# Fitting a nanobody to ribosomal protein uL24

This site on the large ribosomal subunit protein uL24 of Saccharolobus solfataricus poses a mixed chemical problem. Leucines lie among lysines and arginines, so a binder must cover greasy surface while leaving the neighboring positive charges either paired or in water.

Target sequence: MVSLKPSKQRKLLYTLPLHQRKKLLVAKVSDDIASQYGIKRIRVRKGDTVRVMRGGNSGKEGKVVEVNTKTGRLAIEGITRKKVDGTPVYVWIHASKVMITKLDLSDPRRREKLEKSKK

Starting nanobody (VHH): QVQLVESGGGLVQAGGSLRLSCAASGFTDNILLMAWFRRAPGKEREFVAAIIVDNDITFYTDSVKGRFTISRDHAKNTVSLQMNSLRPEDTAVYYCATAEYETDTEYWGQGTRVTVSA

Backbone model:
Amino acid sequence: MVSLKPSKQRKLLYTLPLHQRKKLLVAKVSDDIASQYGIKRIRVRKGDTVRVMRGGNSGKEGKVVEVNTKTGRLAIEGITRKKVDGTPVYVWIHASKVMITKLDLSDPRRREKLEKSKK
Amino acid sequence: QVQLVESGGGLVQAGGSLRLSCAASGFTDNILLMAWFRRAPGKEREFVAAIIVDNDITFYTDSVKGRFTISRDHAKNTVSLQMNSLRPEDTAVYYCATAEYETDTEYWGQGTRVTVSA
């Protein structure tokens, strides 16, 4: 049986090189951010503000409250669904489907790296 | 259902180039990435390269980085692997594959054979 039995075969996603796995969290940046820092995309972090660009939640915007580095998915403030019992849970959205509209600059190392990226 | 058809394999001398193509049909919004894997005789299938459908971010196994380039034609739903500076150890059957965002479902092509002679 080829690749259709995940319990016996490594899933395709988990075969990506481990040292490149963080690239799953890379998202495009808004035009304003691109102009300011000379970048087109950056790894998403908690605290960034993102807009969903594709899928059923397209157009919604919110602050990233959690990231899952293993899957490349984001939990975004205000984007939830209800379970059968009515409990709200986050809809986890892959970073490739969002655009960063505001960067969280609380980390001085991130600020420094971004300032070095300017033209 | 996603269906994948590879082409472009063949015999080439070391140092040469080949371009593999994979035509995909049945794509949905649920497809996260397209990838190339290869299986050499007597060896297990190994990852070669991948590209994220929505933002074109690429991944490469270290042994092919700088020599192979994965790319996608968004209008035709095709993925290509440009293989330059080929070596005999690149000899394998190359498979096109896709993975979905939300399920364990993976789709695989039948493979195309690449033989690199010394």

All structures and outcomes here are computed predictions, and none has been verified by measurement. Residues are numbered sequentially along each chain, not by an antibody scheme. Every change is made to the binder, and each trial builds on the best design so far, called the reference.

## Trial 1: T58L/F59K

Both positions lie in CDR2, the second binding loop. The backbone of T58 hydrogen-bonds to target K23, and F59 rests against target L16, Q20, K23 and L24.

In mutant T58L/F59K, predicted binding is greatly diminished, and the starting design remains the reference. No reliable arrangement of the complex emerges. Putting a positive charge in place of a ring beside leucines and a lysine is a plausible cause, although the two changes cannot be separated.

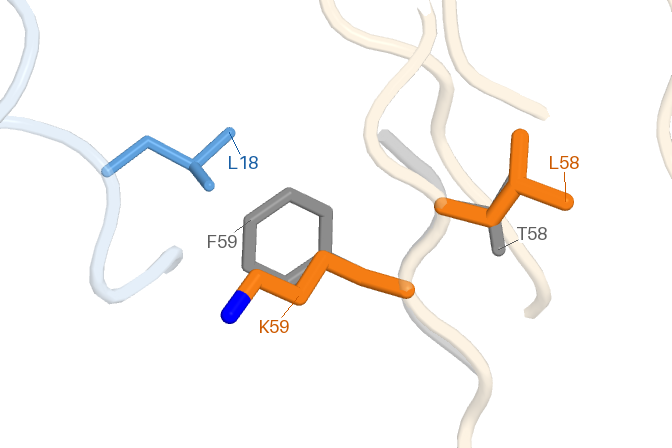
T58L/F59K near target L18, with the old binder laid onto the new pose; old side chains are gray, new ones orange and target residues blue. Throughout, dashed lines are the polar contacts of just the one model drawn; the text goes by what most predictions agree on, which may be fewer bonds.

## Trial 2: N55Y

N55, in CDR2, hydrogen-bonds to the backbone of target V26, while its own backbone bonds to target R41.

N55Y is expected to weaken the complex severely, and it is dropped. The binder can no longer be placed with confidence. A tyrosine ring may be too bulky where the chains approach so closely.

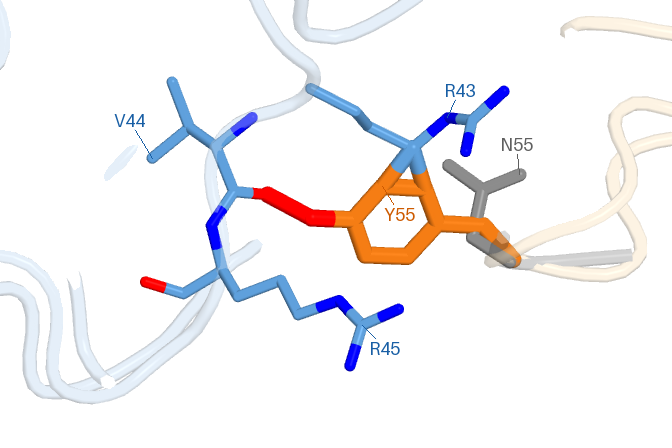
N55Y with target R43, V44 and R45, the old binder laid onto the new pose.

## Trial 3: A50M/A97D

A50 in CDR2 just grazes target L16, and A97 in CDR3 does the same to target L12.

The pair is predicted to render the binder far less potent, so both alanines stay. The new contacts are too uncertain to describe. Methionine might crowd the interface, or aspartate might lose its surrounding water beside a leucine without gaining a partner.

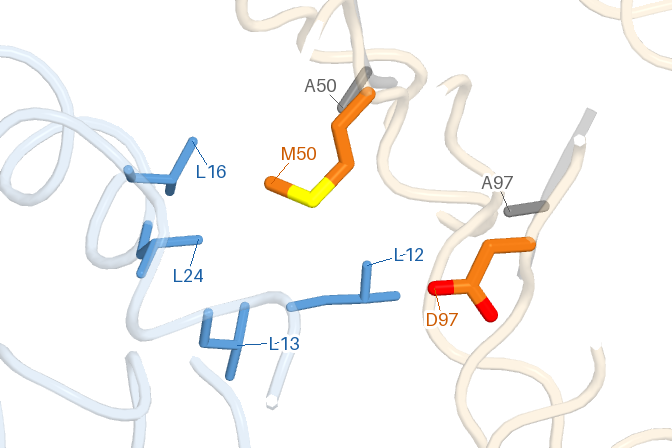
A50M/A97D with target L12, L13, L16 and L24.

## Trial 4: I57V/Y101D

I57 in CDR2 lies against target K23, V26 and R41. Y101 in CDR3 contacts target H94 and K97 and hydrogen-bonds to target S96.

If these changes are made, the binder is expected to bind better, and this design becomes the reference. V57 keeps target K23 and V26. D101 still touches target K97 and gains a salt bridge and a backbone hydrogen bond with target R73, while binder D29 loses its bridge to target R54. Engaging R73 may help, but neither change can take the credit alone.

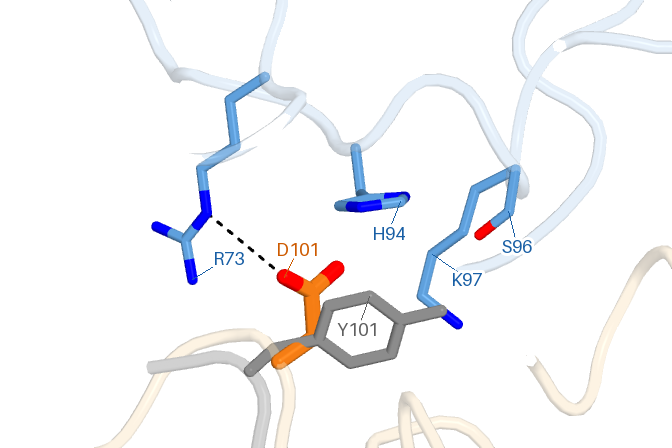
Y101D with target R73, H94, S96 and K97.

## Trial 5: E102Y

E102, in CDR3, makes only glancing contact with target R73.

E102Y leaves the modelled hold on the target looser, and it is not kept. The tyrosine likewise only brushes R73. Binder D101 loses its backbone bond to that arginine, although contacts appear elsewhere, including binder A35 with target L12. Removing a negative charge near an arginine may cost attraction even without close contact.

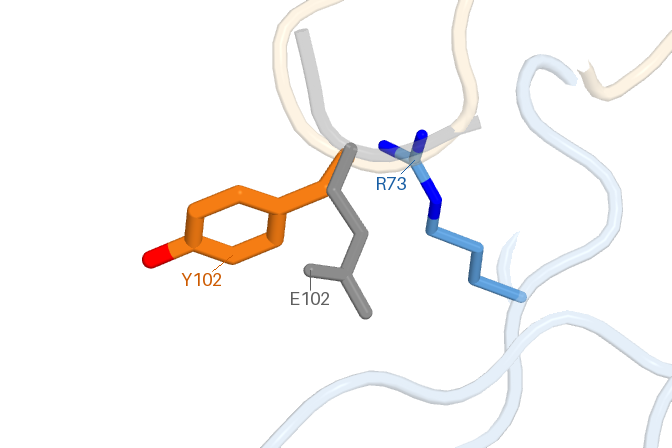
E102Y with target R73.

## Trial 6: N55D

In the reference, N55 hydrogen-bonds with target V26 and R41 and also leans on target S96.

Introduced into this binder, N55D has little effect on predicted binding, so the reference stands. D55 trades those contacts for a salt bridge to R41. Binder D29 and N30 gain contacts around target G55, while binder V57 loses target V26 and binder D101 loses its backbone bond to target R73. The gains and losses appear to cancel.

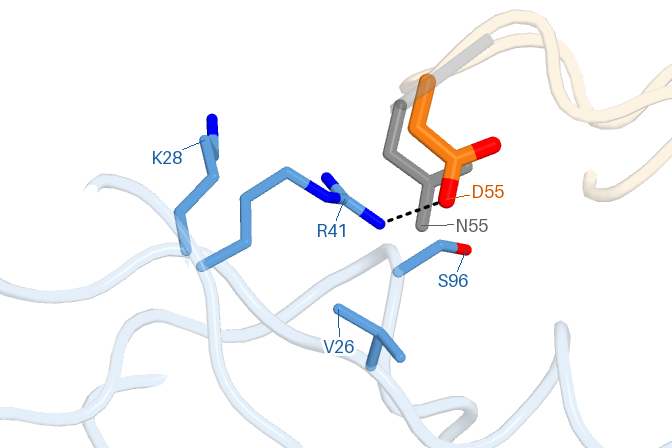
N55D with target V26, K28, R41 and S96.

## Trial 7: V57Q/A99W

V57 sits against target K23 and V26, and A99, in CDR3, against target L12.

Mutant V57Q/A99W shows sharply diminished computed binding and is discarded. It yields no dependable structure of the complex. Tryptophan may overfill the space beside L12, and the polar amide of glutamine may suit a nonpolar contact poorly. Either or both could be responsible.

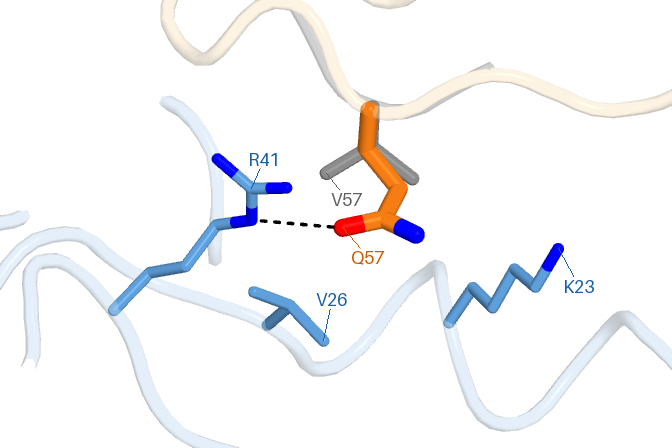
V57Q with target K23, V26 and R41.

## Trial 8: D54L

D54, in CDR2, forms salt bridges with target R54 and K97 and touches target S96. Its backbone hydrogen-bonds to target K28.

D54L is expected to leave the complex about as stable as before, and the aspartate stays. L54 lies against target R54 and S96 without the polar bonds. Meanwhile, binder E102 gains salt bridges to target R73 and K97, and binder A35 meets target L12. These contacts may compensate, which shows why the whole interface needs inspecting after a change.

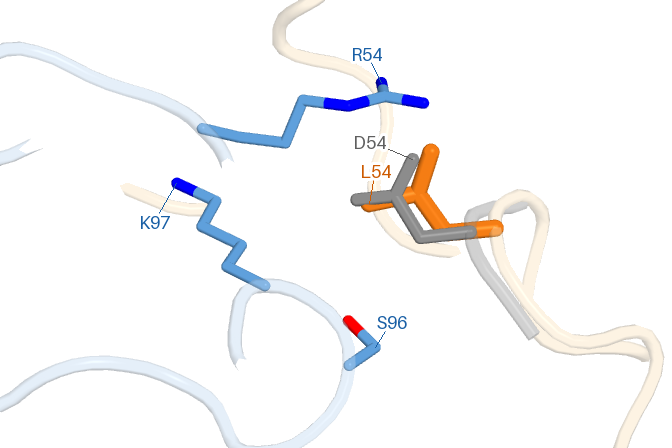
D54L with target R54, S96 and K97.

## Trial 9: F59S

The ring of F59 nestles among target L16, Q20, K23 and L24.

F59S is predicted to make the binder far less potent, and it is rejected. No trustworthy placement on the target remains. Serine is small and polar, so it probably cannot replace the ring's nonpolar surface. This single change suggests that losing the ring could also suffice to explain trial 1.

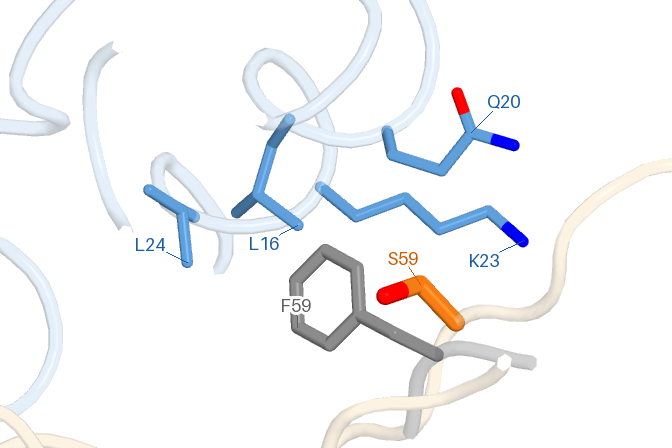
F59S with target L16, Q20, K23 and L24.

## Trial 10: V57I/T105K

V57 touches target K23 and V26, whereas T105, in CDR3, has no consistent partner.

With both changes, the binder is expected to bind slightly worse, so neither is kept. I57 reaches target R41 again, K105 finds no steady contact, and binder N55 loses its bond to the backbone of target V26. New contacts near the target's N-terminus evidently do not compensate. Isoleucine may nudge the loop, or lysine may be unwelcome near a basic target.

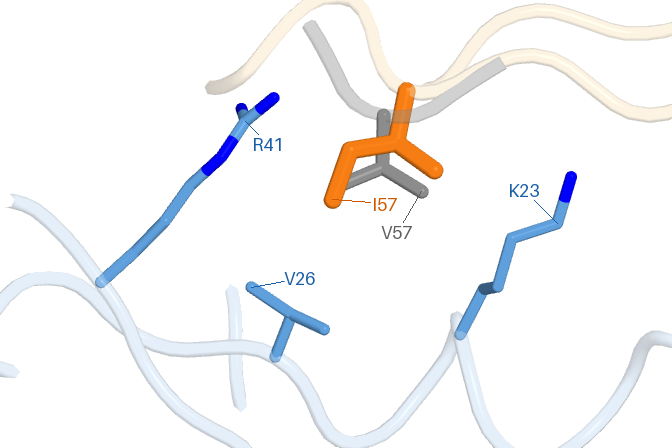
V57I with target K23, V26 and R41.

## Trial 11: D54W/E106Y

D54 pairs with target R54 and K97. E106, in CDR3, rests on target L12 and hydrogen-bonds to its backbone.

D54W/E106Y leaves the predicted hold looser, and the reference is unchanged. W54 contacts target R54 and S96, and Y106 spreads over target K8, Q9, R10 and L12, both making hydrogen bonds to the target backbone. However, the bridges from position 54 vanish, as does that between binder D104 and target K11, and binder R45 approaches the like charge of target K8. These electrostatic costs may outweigh the added contact, though each change's share is unknown.

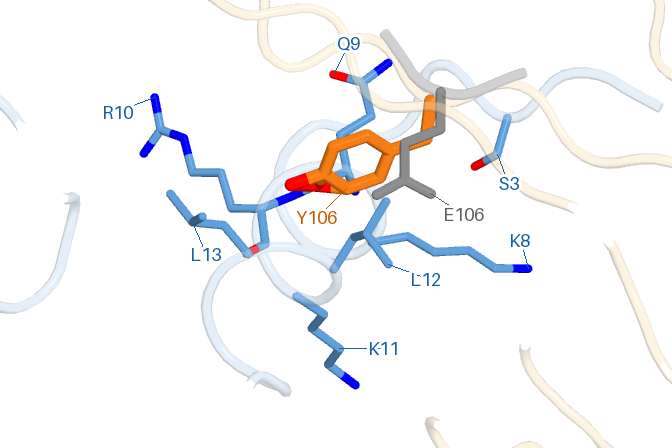
E106Y with target S3 and K8 through L13.

## Trial 12: I52Q

I52, in CDR2, lightly brushes target L24 and S96.

In this binder, I52Q slightly impairs modelled binding and is set aside. Q52 only skims target K23, L24 and S96. Despite gains by binder D29 and A35, binder N55 loses its bond to target R41 and binder A99 loses target L12. The isoleucine may help position its neighbors, but its direct contacts explain little.

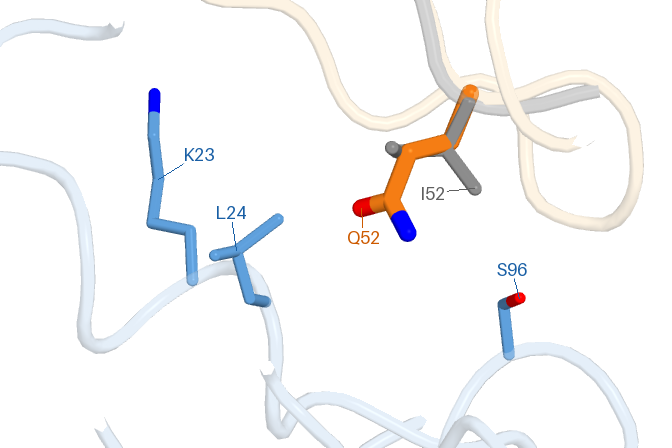
I52Q with target K23, L24 and S96.

## Trial 13: N55T

N55 bonds to the backbone of target V26, uses its own backbone to bond to target R41, and touches target S96.

In mutant N55T, predicted binding is enhanced, and the change joins I57V/Y101D in the reference. T55 keeps the R41 and S96 contacts but gives up the V26 bond. Binder I31 gains a backbone hydrogen bond to target K97, and binder D29 settles against target R54. With aspartate tolerated and tyrosine strongly disfavored, compact size seems to matter more than the V26 bond, and threonine may seat the loops better.

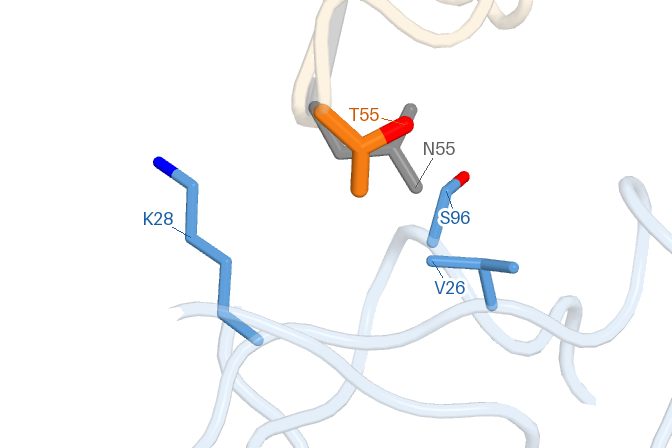
N55T with target V26, K28 and S96.

## Trial 14: A99L

The methyl group of A99 rests against target L12.

A99L is expected to strengthen the complex slightly, and it is carried forward. L99 contacts target L13 instead, while binder D29 and D104 lose their packing with target R54 and K11, respectively. Leucine probably buries more nonpolar surface without the bulk of the tryptophan in trial 7.

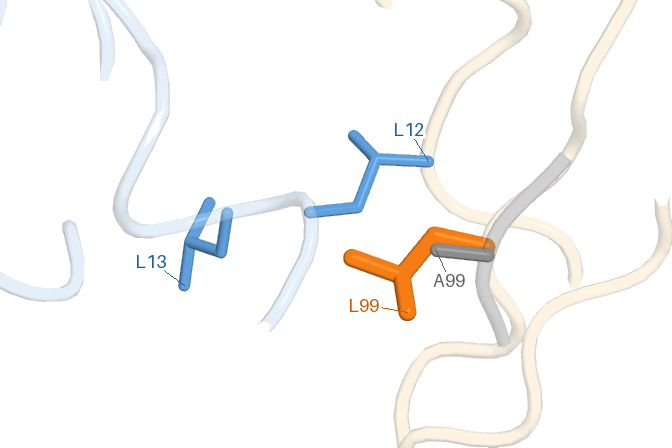
A99L with target L12 and L13.

## Trial 15: D101Q

D101 holds target R73 through a salt bridge and a backbone hydrogen bond, and touches target K97.

D101Q is predicted to leave the binder about equally potent, so the reference keeps aspartate. Q101 loses the salt bridge, retains the backbone bond and contacts target H94 and K97. The charge therefore seems dispensable, perhaps because packing replaces it.

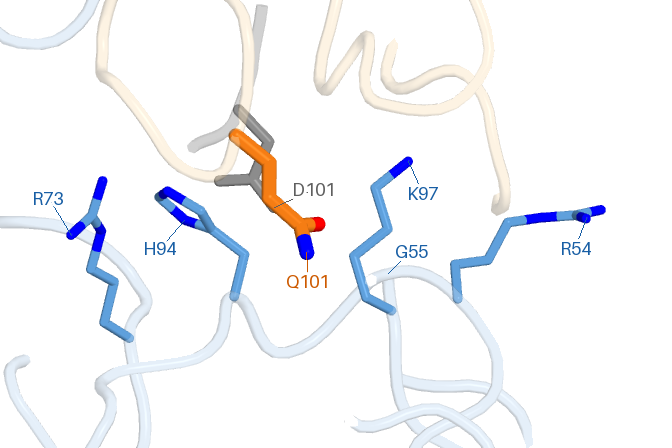
D101Q with target R54, G55, R73, H94 and K97.

## What this target wants

The best design is that of trial 14, carrying N55T/I57V/A99L/Y101D. It is predicted to bind far better than the start, with a confidently modelled interface.

Final sequence: QVQLVESGGGLVQAGGSLRLSCAASGFTDNILLMAWFRRAPGKEREFVAAIIVDTDVTFYTDSVKGRFTISRDHAKNTVSLQMNSLRPEDTAVYYCATLEDETDTEYWGQGTRVTVSA

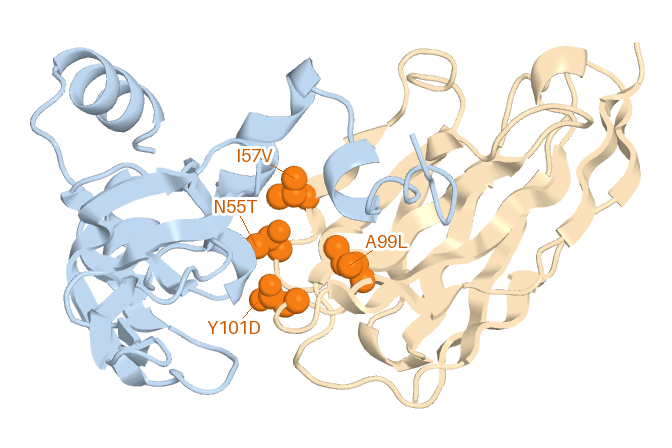
The final complex, with the target pale blue, the binder pale orange and the side chains of N55T/I57V/A99L/Y101D as orange spheres.

The predictions favor nonpolar cover for the target's helical leucines. Binder F59, against target L16 and L24, has the clearest support. Binder L33, F37 and F47 also cover this patch, though they are untested, and leucine at binder position 99 adds a little by reaching target L13.

Near target V26 and R41, they favor compact binder side chains: threonine at 55 and, less certainly, valine at 57. Facing target R73, aspartate or glutamine serves at binder position 101, and glutamate is preferred to tyrosine at 102. Individual salt bridges appear replaceable, as at binder position 54, where leucine matches aspartate.

The predictions argue against replacing binder F59 with a polar residue, placing a large ring at 55 and, mildly, putting glutamine at 52. The pairs A50M/A97D, V57Q/A99W and D54W/E106Y are also disfavored, which suggests caution with very bulky side chains and with charge beside the leucine patch.